# Side-chain choices in a minibinder against a PilZ domain protein

How does a small helical protein cover exposed aromatic rings while also satisfying the charges and backbone groups that lie among them? That is the problem posed by our target, a bacterial PilZ domain-containing protein, whose site is assembled from loop, strand and helix. Our binder has 77 residues and meets it with two helices. Every structure and every verdict on binding here comes from a computed view of the interface, not from measurement.

The target sequence is: MAQIEYATSSYKTPFHHRILANMPVKVSWTDDETGKRISVTGTTENIGESSALVNLEVLPPVGSEVRLRVMEEDKAIIDVTTRVIRVERDPSKPLAALSVLQNLKKWKTTAMEAAERWVTRHWQLNYEEEWVN

The starting binder is: SWKGLSKKKKREVKKYVKKLIIEFESFYLNFKEFVEELKKESSSENKKELIKEFMEMTEKFLRNVSEILRKILKVIN

The two are predicted to dock like this:
């Protein structure tokens, strides 16, 4: 069972549409203690209309602002500022829930469409042969 | 049987099935979060609000699934 930590002023967002996709990401923020930039790679677990749940080896502080870049074919297809709403400190699968702060319209059209492409590509690789008959 | 459909129609049905998969996976995630939030909430009033919010999401989910299924039926017919 993962320990979950929420932002102190955070209210749980309403339920909304999410796409399960494991897309590469780069997440960066400034370490409050050292003032230095931290940059970590990881993968999404899902992408929502204003959010992303990401698996990261190093978790950012809850409540902090972090830069989220979603990668497709080794290129950042979108680059947004997010806030860490919660972290789940599961040693096998550390997770950060990120809420998109800016460019929501572009996020909805770019990140969610890319997640749909990921699902399409993954579906073709894993299931298409079972459907051919 | 699926074998009576043209290649174009089979491709179109597969497109809609992929959309169904997305819808069900999204619903499952929201359901898991609903259960976890409901367990944590001690306030009867807040429990009622969580249930209302999940009901609204469930209704949207059912509408989306119905729309996709209707489109599949159109392709088959």
């Amino acid at each position: 069972m993962a320990q979950i930590e929420y932002a102190t002023s955070s209210y749980k967002t309403p339920f909304h549409h999410r796409i399960l996709a494991n897309m590469p990401v780069k997440v960066s923020w400034t370490d409050d203690e050292t003032g230095k930039r931290i940059s970590v790679t990881g993968t999404t677990e899902n992408i929502g209309e204003s959010s992303a749940l990401v698996n990261l080896e190093v978790l950012p502080p809850v409540g902090s602002e972090v830069r989220l870049r979603v990668m497709e074919e080794d290129k950042a297809i979108i680059d947004v500022t997010t806030r860490v709403i919660r972290v789940e400190r599961d040693p096998s699968k550390p997770l950060a829930a990120l809420s998109v702060l800016q460019n929501l319209k572009k996020w909805k059209t770019t990140a969610m469409e890319a997640a749909e492409r990921w699902v399409t590509r993954h579906w073709q690789l894993n299931y298409e042969e079972e459907w051919v008959n | 049987s699926w074998k009576g459909l043209s290649k174009k129609k089979k491709r179109e049905v597969k497109k809609y099935v992929k959309k169904l998969i997305i819808e069900f996976e999204s619903f499952y995630l929201n359901f898991k979060e609903f259960v976890e939030e409901l367990k944590k909430e001690s306030s009867s009033e807040n429990k009622k609000e969580l249930i209302k919010e999940f009901m609204e999401m469930t209704e949207k989910f059912l509408r989306n699934v119905s729309e996709i299924l209707r489109k599949i039926l159109k392709v088959i017919n």

Each design is made from the best binder so far, which we call the parent, and is compared with it. Substitutions are always in the binder, and they are carried forward only when predicted affinity increases.

1. We begin with two substitutions in the first helix, V to T at position 17 and N to H at position 30. In the parent, V17 rests on the target's W131, while N30 touches target F15 and hydrogen bonds to the backbone of target H16. Predicted affinity decreases sharply. The binder has no reliable placement, and since both residues change together, we cannot divide the blame.

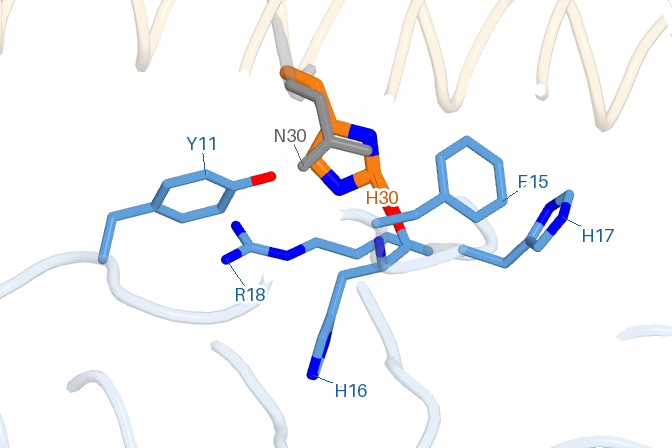
N to H at position 30, with the old side chain in gray, the new one in orange, and target Y11, F15, H16, H17 and R18 in blue. These views use one predicted model apiece and draw its polar contacts as dashes; only those that persist from model to model count as bonds in the text.

2. Now take F to V at position 54, in the second helix, where the parent's ring lies against the target's F15. Here predicted affinity decreases. There is no trustworthy complex to inspect, but valine is shorter than phenylalanine and less comfortable in a helix, so it probably gives the target's ring poorer support.

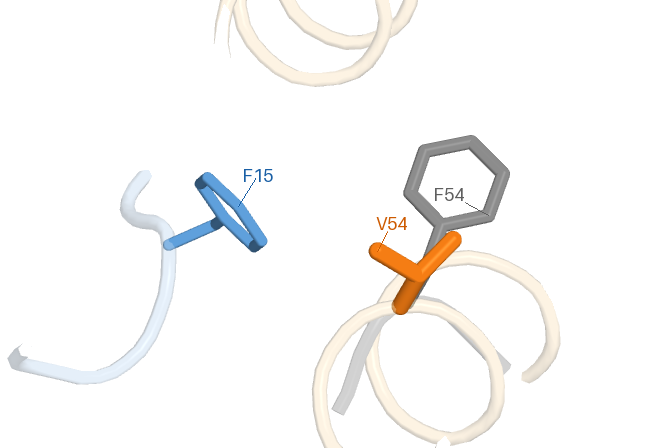
F to V at position 54, beside target F15.

3. Back on the first helix, we change K to R at position 14, where the lysine lies against the target's W131. Predicted affinity is about the same, and we keep the parent. Arginine touches that same tryptophan. Both side chains are long, flexible and positively charged, so they seem to play much the same part.

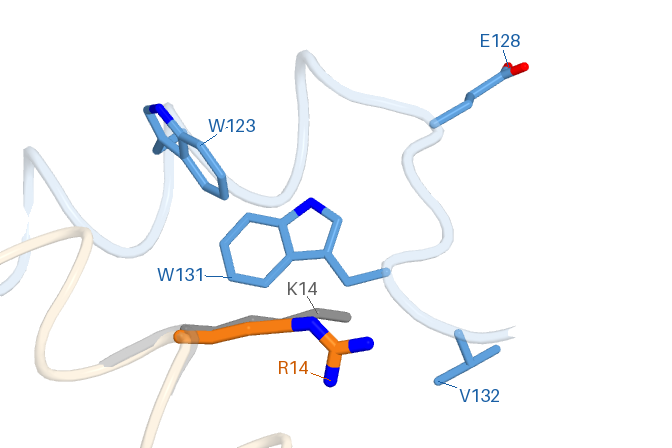
K to R at position 14, with target W123, E128, W131 and V132.

4. What about M to W at position 57? This methionine, on the second helix, is another of the residues around the target's F15. The substitution leaves predicted affinity essentially unchanged and is set aside. Tryptophan keeps that contact and also reaches the target's H16 and H17. Touching more residues evidently need not help, perhaps because accommodating the large ring costs as much as it returns.

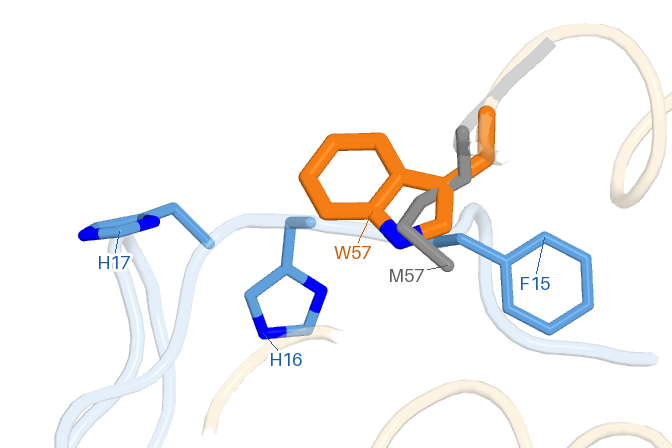
M to W at position 57, near target F15, H16 and H17.

5. Next is S to R at position 26, in the first helix. The serine sits against the target's H17 and R18 and hydrogen bonds to the backbone of the latter. We see a large decrease in predicted affinity, with no dependable bound arrangement. A serine that reaches the partner's backbone implies a close approach, and arginine is probably far too big for that space.

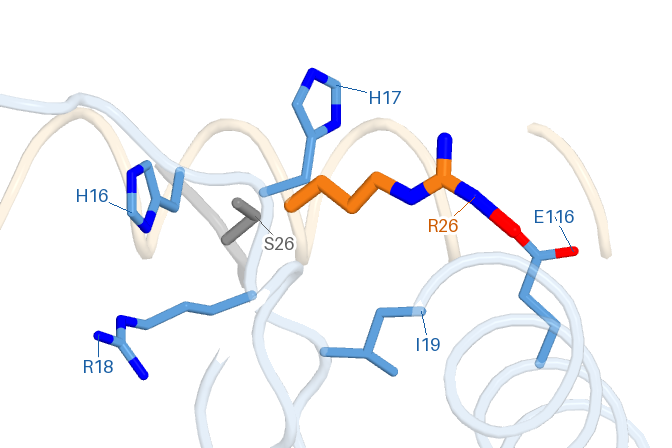
S to R at position 26, among target H16, H17, R18, I19 and E116.

6. This design changes N to F at position 30. Recall that the asparagine touches the target's F15 and bonds to the backbone of its H16. Predicted affinity decreases steeply, and the binder's position becomes uncertain. Two aromatic rings can pair well, but the phenylalanine side chain cannot replace that hydrogen bond, and its bulk may hold the target's loop away.

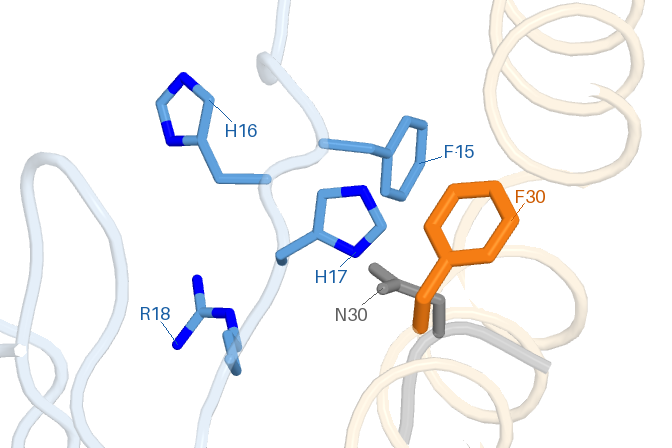
N to F at position 30, with target F15, H16, H17 and R18.

7. On the second helix we try E to M at position 53, where the glutamate leans on the target's F15. There is no appreciable change in predicted affinity, so the parent stands. Methionine meets the same ring, and elsewhere the binder's K14 gains a salt bridge to target E128. Exchanging a charged side chain for a long nonpolar one apparently offers little here.

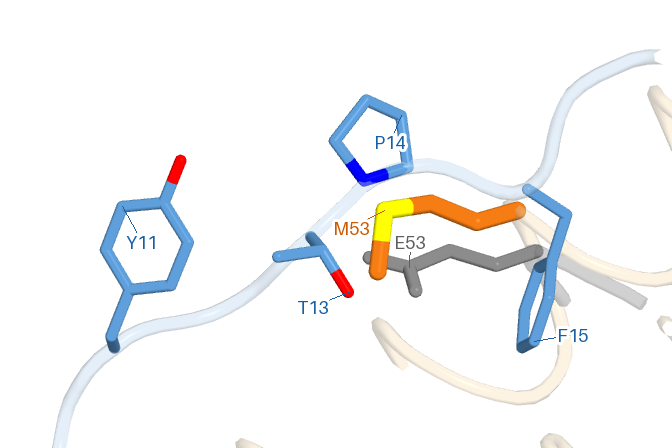
E to M at position 53, alongside target Y11, T13, P14 and F15.

8. Consider E to L at position 25, a first-helix residue in contact with the target's L20. Predicted affinity decreases, and no convincing complex emerges. Leucine against leucine sounds like a natural match, so the difficulty may be shape. Its branched end could crowd a spot where the more flexible glutamate can bend away.

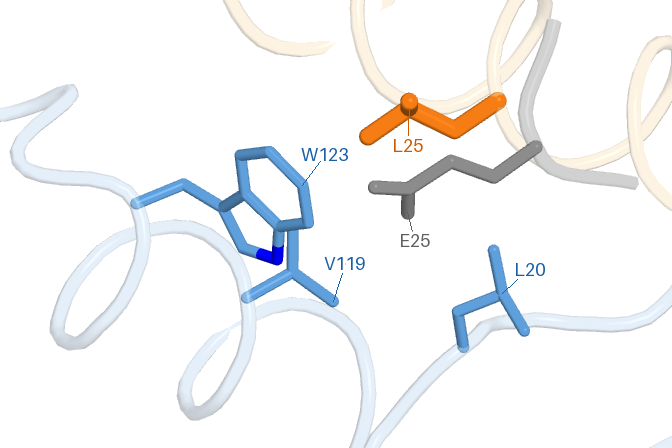
E to L at position 25, with target L20, V119 and W123.

9. Here the substitution is N to Y at position 30, replacing the amide that lies by target F15 and bonds to the backbone of target H16. The decrease in predicted affinity is large, and the binder cannot be placed with confidence. Tyrosine's hydroxyl seems no substitute for the compact amide. All the rings tried here go with large losses, although histidine came with another substitution, which suggests a tight, polar space.

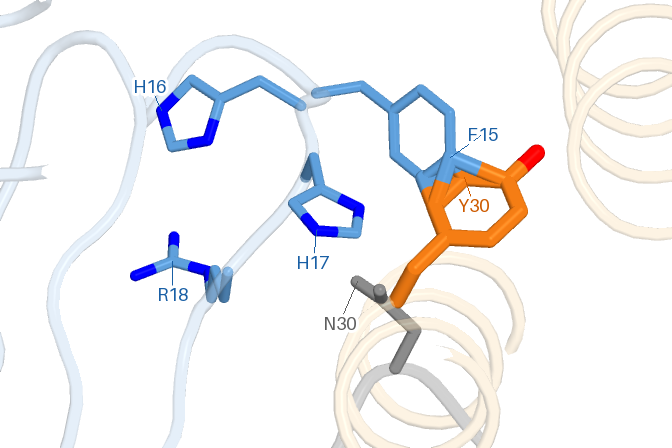
N to Y at position 30, next to target F15, H16, H17 and R18.

10. We now combine K to E at position 14 with L to N at position 29, both in the first helix. The lysine contacts the target's W131, and the leucine covers R18 and L20 on a target strand. Together they decrease predicted affinity, leaving no reliable structure to read. Asparagine may give up useful nonpolar packing, or glutamate may be repelled by target E128; this design cannot separate the two.

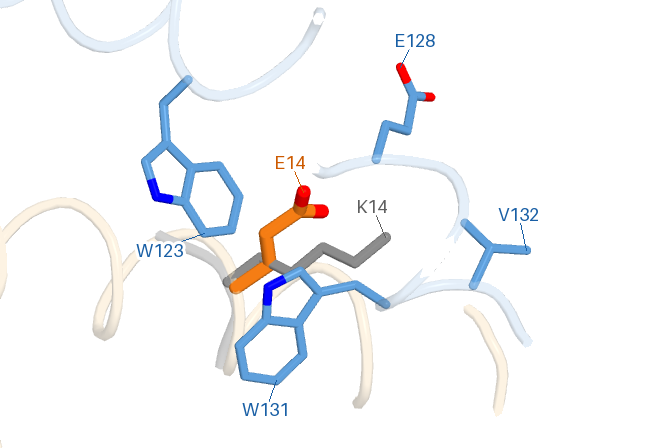
K to E at position 14, near target W123, E128, W131 and V132.

11. Suppose we change K to G at position 14, removing the side chain that lies on the target's W131. Predicted affinity increases, and this design becomes the parent. Glycine only grazes target W123 and W131, but the binder's K10 now makes a backbone hydrogen bond with target W131, and it both touches target V132 and bonds to its backbone. The likely explanation is that clearing away a long side chain lets the two helices settle together.

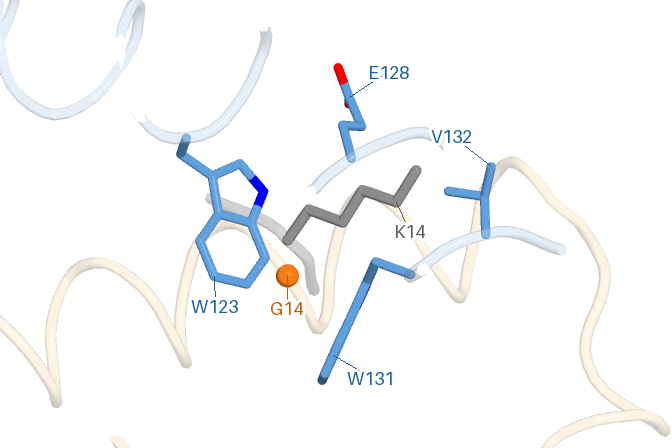
K to G at position 14, with target W123, E128, W131 and V132.

12. With G14 in place, we try W to L at position 2, in the binder's opening loop, where the tryptophan meets the target's W131. The result is a decrease in predicted affinity. Leucine still reaches the same partner, so the contacts alone do not explain it. Presumably the broad indole ring covers the target's tryptophan better than a smaller aliphatic group can.

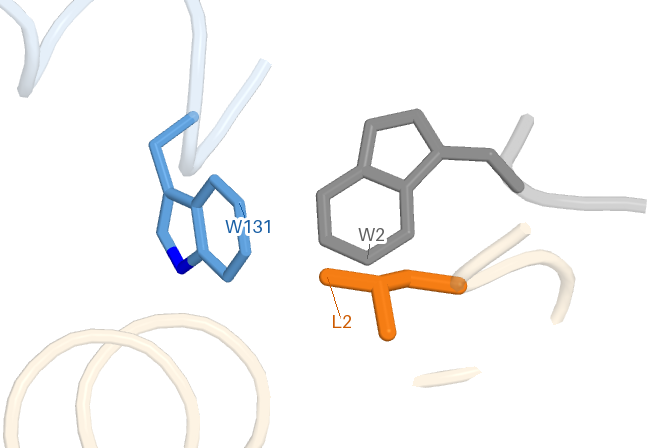
W to L at position 2, beside target W131.

13. This design has G to P at position 14, where the parent's glycine lightly brushes target W123 and W131. Predicted affinity decreases, so glycine stays. Proline presses against target E128 and W131, while the binder's K10 loses both its packing and its hydrogen bond with target V132. That fits the idea that this spot needs room, though proline may also distort the helix.

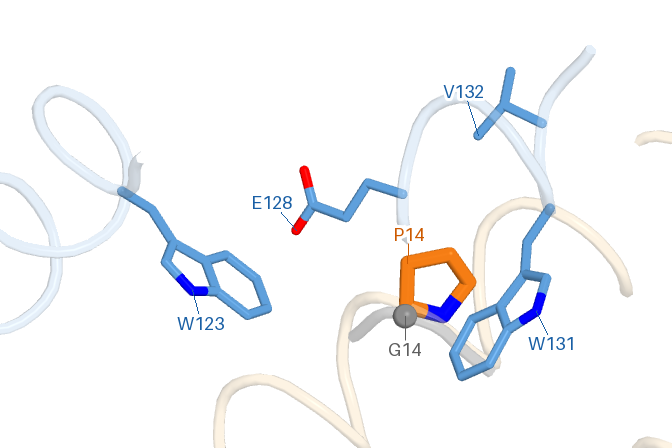
G to P at position 14, among target W123, E128, W131 and V132.

14. Farther along the first helix comes E to D at position 33, shortening a residue that forms a salt bridge with the target's R18. Predicted affinity increases, and we carry D33 forward. Aspartate keeps the bridge and touches target F15, and the binder's N30 gains a hydrogen bond to target R18. Meanwhile binder E23 loses its hydrogen bond to target H17, and binder S26 its packing against target R18. The shorter acid may hold the arginine in a better position, outweighing those losses.

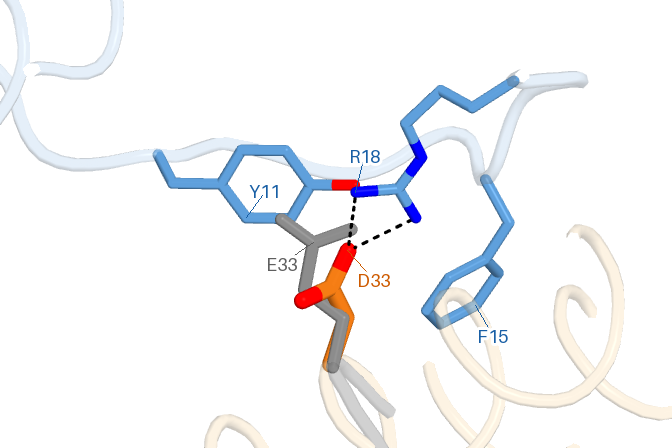
E to D at position 33, with target Y11, F15 and R18.

15. Now we alter both helices, with K to I at position 18 and E to A at position 53. In this parent the lysine touches target W123, and the glutamate touches target F15. The pair increases predicted affinity, and both are kept. Isoleucine lies against target T120 and W123, and alanine against target T13 and F15. The binder's I22 also reaches target I19 and E116, and its K19 forms a salt bridge with that glutamate, while its L29 leaves target N46. Better nonpolar packing along the target's helix is plausible, but neither substitution can claim the gain alone.

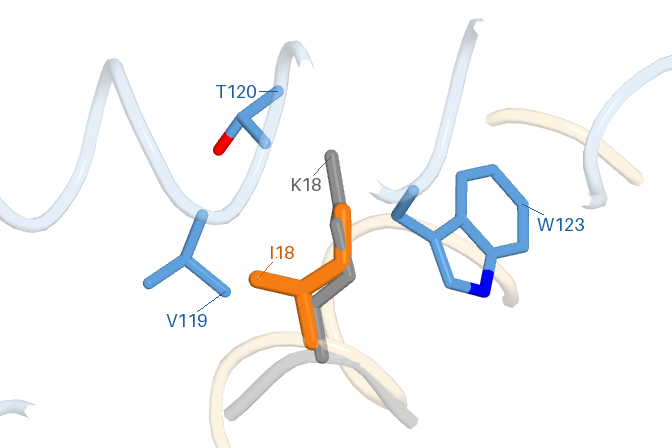
K to I at position 18, near target V119, T120 and W123.

16. We turn to E to G at position 25, where the glutamate still rests on the target's L20. Predicted affinity increases, giving us a new parent. Glycine makes only glancing contact with that leucine. The binder's L29 regains target N46, and the salt bridge from binder K19 to target E116 disappears. Since leucine at position 25 was unfavorable in an earlier parent, we can infer that clearance matters more here than added nonpolar surface.

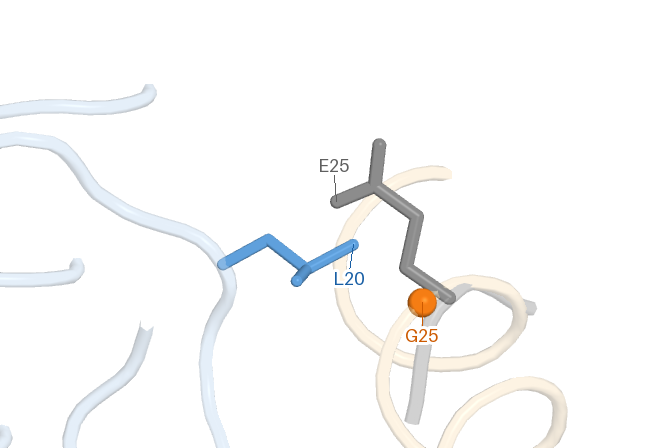
E to G at position 25, beside target L20.

17. Take R to K at position 11, in the first helix. The arginine lies against the target's E128 and forms a salt bridge with it. Predicted affinity holds roughly steady, and the parent is retained. Lysine touches target V132 instead. Either the salt bridge contributes little, as is common near solvent, or the new contact makes up for it.

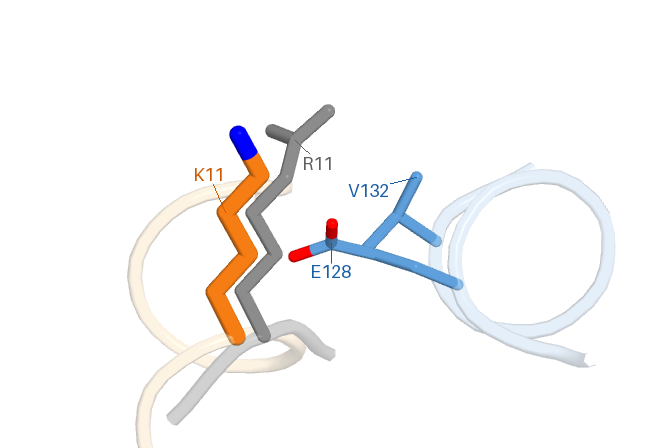
R to K at position 11, with target E128 and V132.

18. What happens with V to I at position 17, where valine touches both W123 and W131 of the target? Predicted affinity stays about level, so valine remains. Isoleucine meets both rings too, but packing is lost between binder R11 and target E128, and between binder I21 and target W123. The extra carbon seems to be tolerated without improving the overall fit.

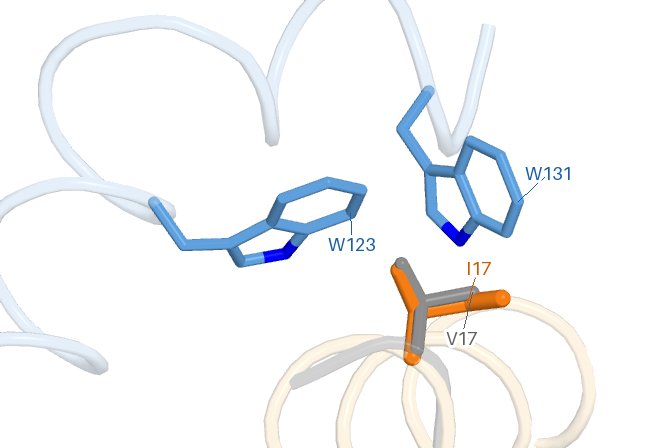
V to I at position 17, alongside target W123 and W131.

19. We try E to D at position 23, a first-helix residue that in this parent only skims the target's H17. Predicted affinity is effectively unchanged, and the substitution is not kept. Aspartate skims the same histidine, while binder R11 gains contact with target V132 and binder M57 loses contact with target F15. With so little direct interaction, the length of this acid probably matters little.

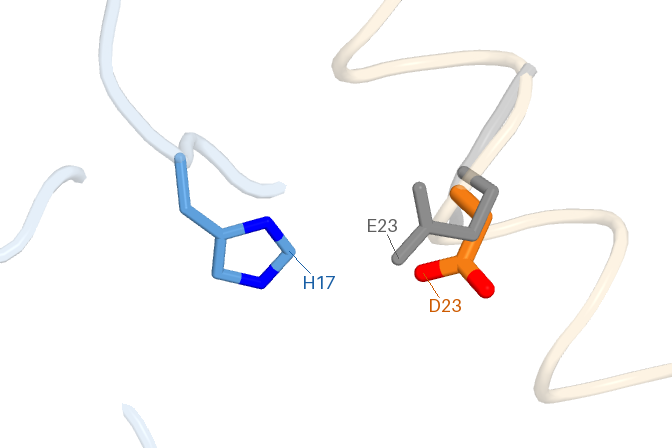
E to D at position 23, beside target H17.

The best binder overall is design 16, with this sequence: SWKGLSKKKKREVGKYVIKLIIEFGSFYLNFKDFVEELKKESSSENKKELIKAFMEMTEKFLRNVSEILRKILKVIN

It differs from the start by K to G at position 14, K to I at position 18, E to G at position 25, E to D at position 33 and E to A at position 53. Its predicted affinity is far higher than that of the starting binder, and its interface is modelled with confidence.

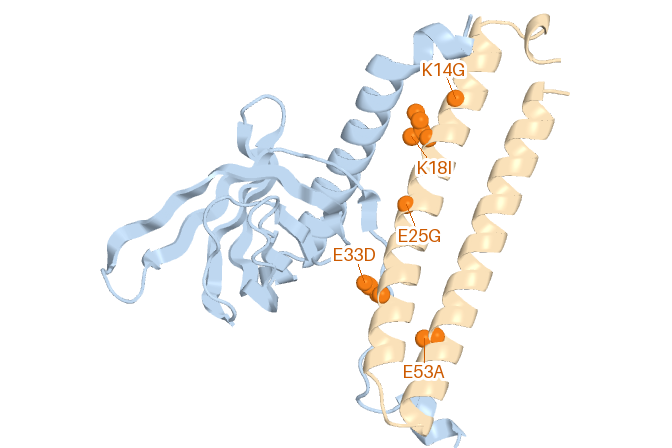
The whole final complex, with the target in pale blue, the binder in pale orange and the side chains that differ from the start as orange spheres.

So what does this target want from a binder? Where its loop runs into a strand, the predictions favor short polar side chains. The binder's S26 and N30 hydrogen bond to the target's backbone, and its D33 pairs with target R18, a job for which aspartate is preferred to glutamate. The largest predicted losses come with arginine at position 26 or an aromatic ring at position 30, so bulk there is the first thing to avoid.

On either side, the predictions favor nonpolar cover for the target's rings. Target F15 is surrounded by the binder's F34, L50, A53, F54 and M57, while target W123 and W131 are covered by a group including the binder's W2, V17, I18 and I21. Positions 2 and 54 do better with their aromatics than with the smaller replacements tried, and binder I18 and A53 are supported only as a pair. Between these patches, the binder's I22 and L29 add packing in the model, though neither is varied alone.

The predictions also favor leaving room. Glycine is the best residue tried at positions 14 and 25, even within a helix, whereas proline at the former and leucine at the latter are best avoided. Conservative exchanges at positions 11, 17 and 23 make little difference, as does a larger ring at position 57. The binder expected to do best covers the target's aromatics, meets its backbone with compact polar groups, and stays small where the two surfaces seem to need a close approach.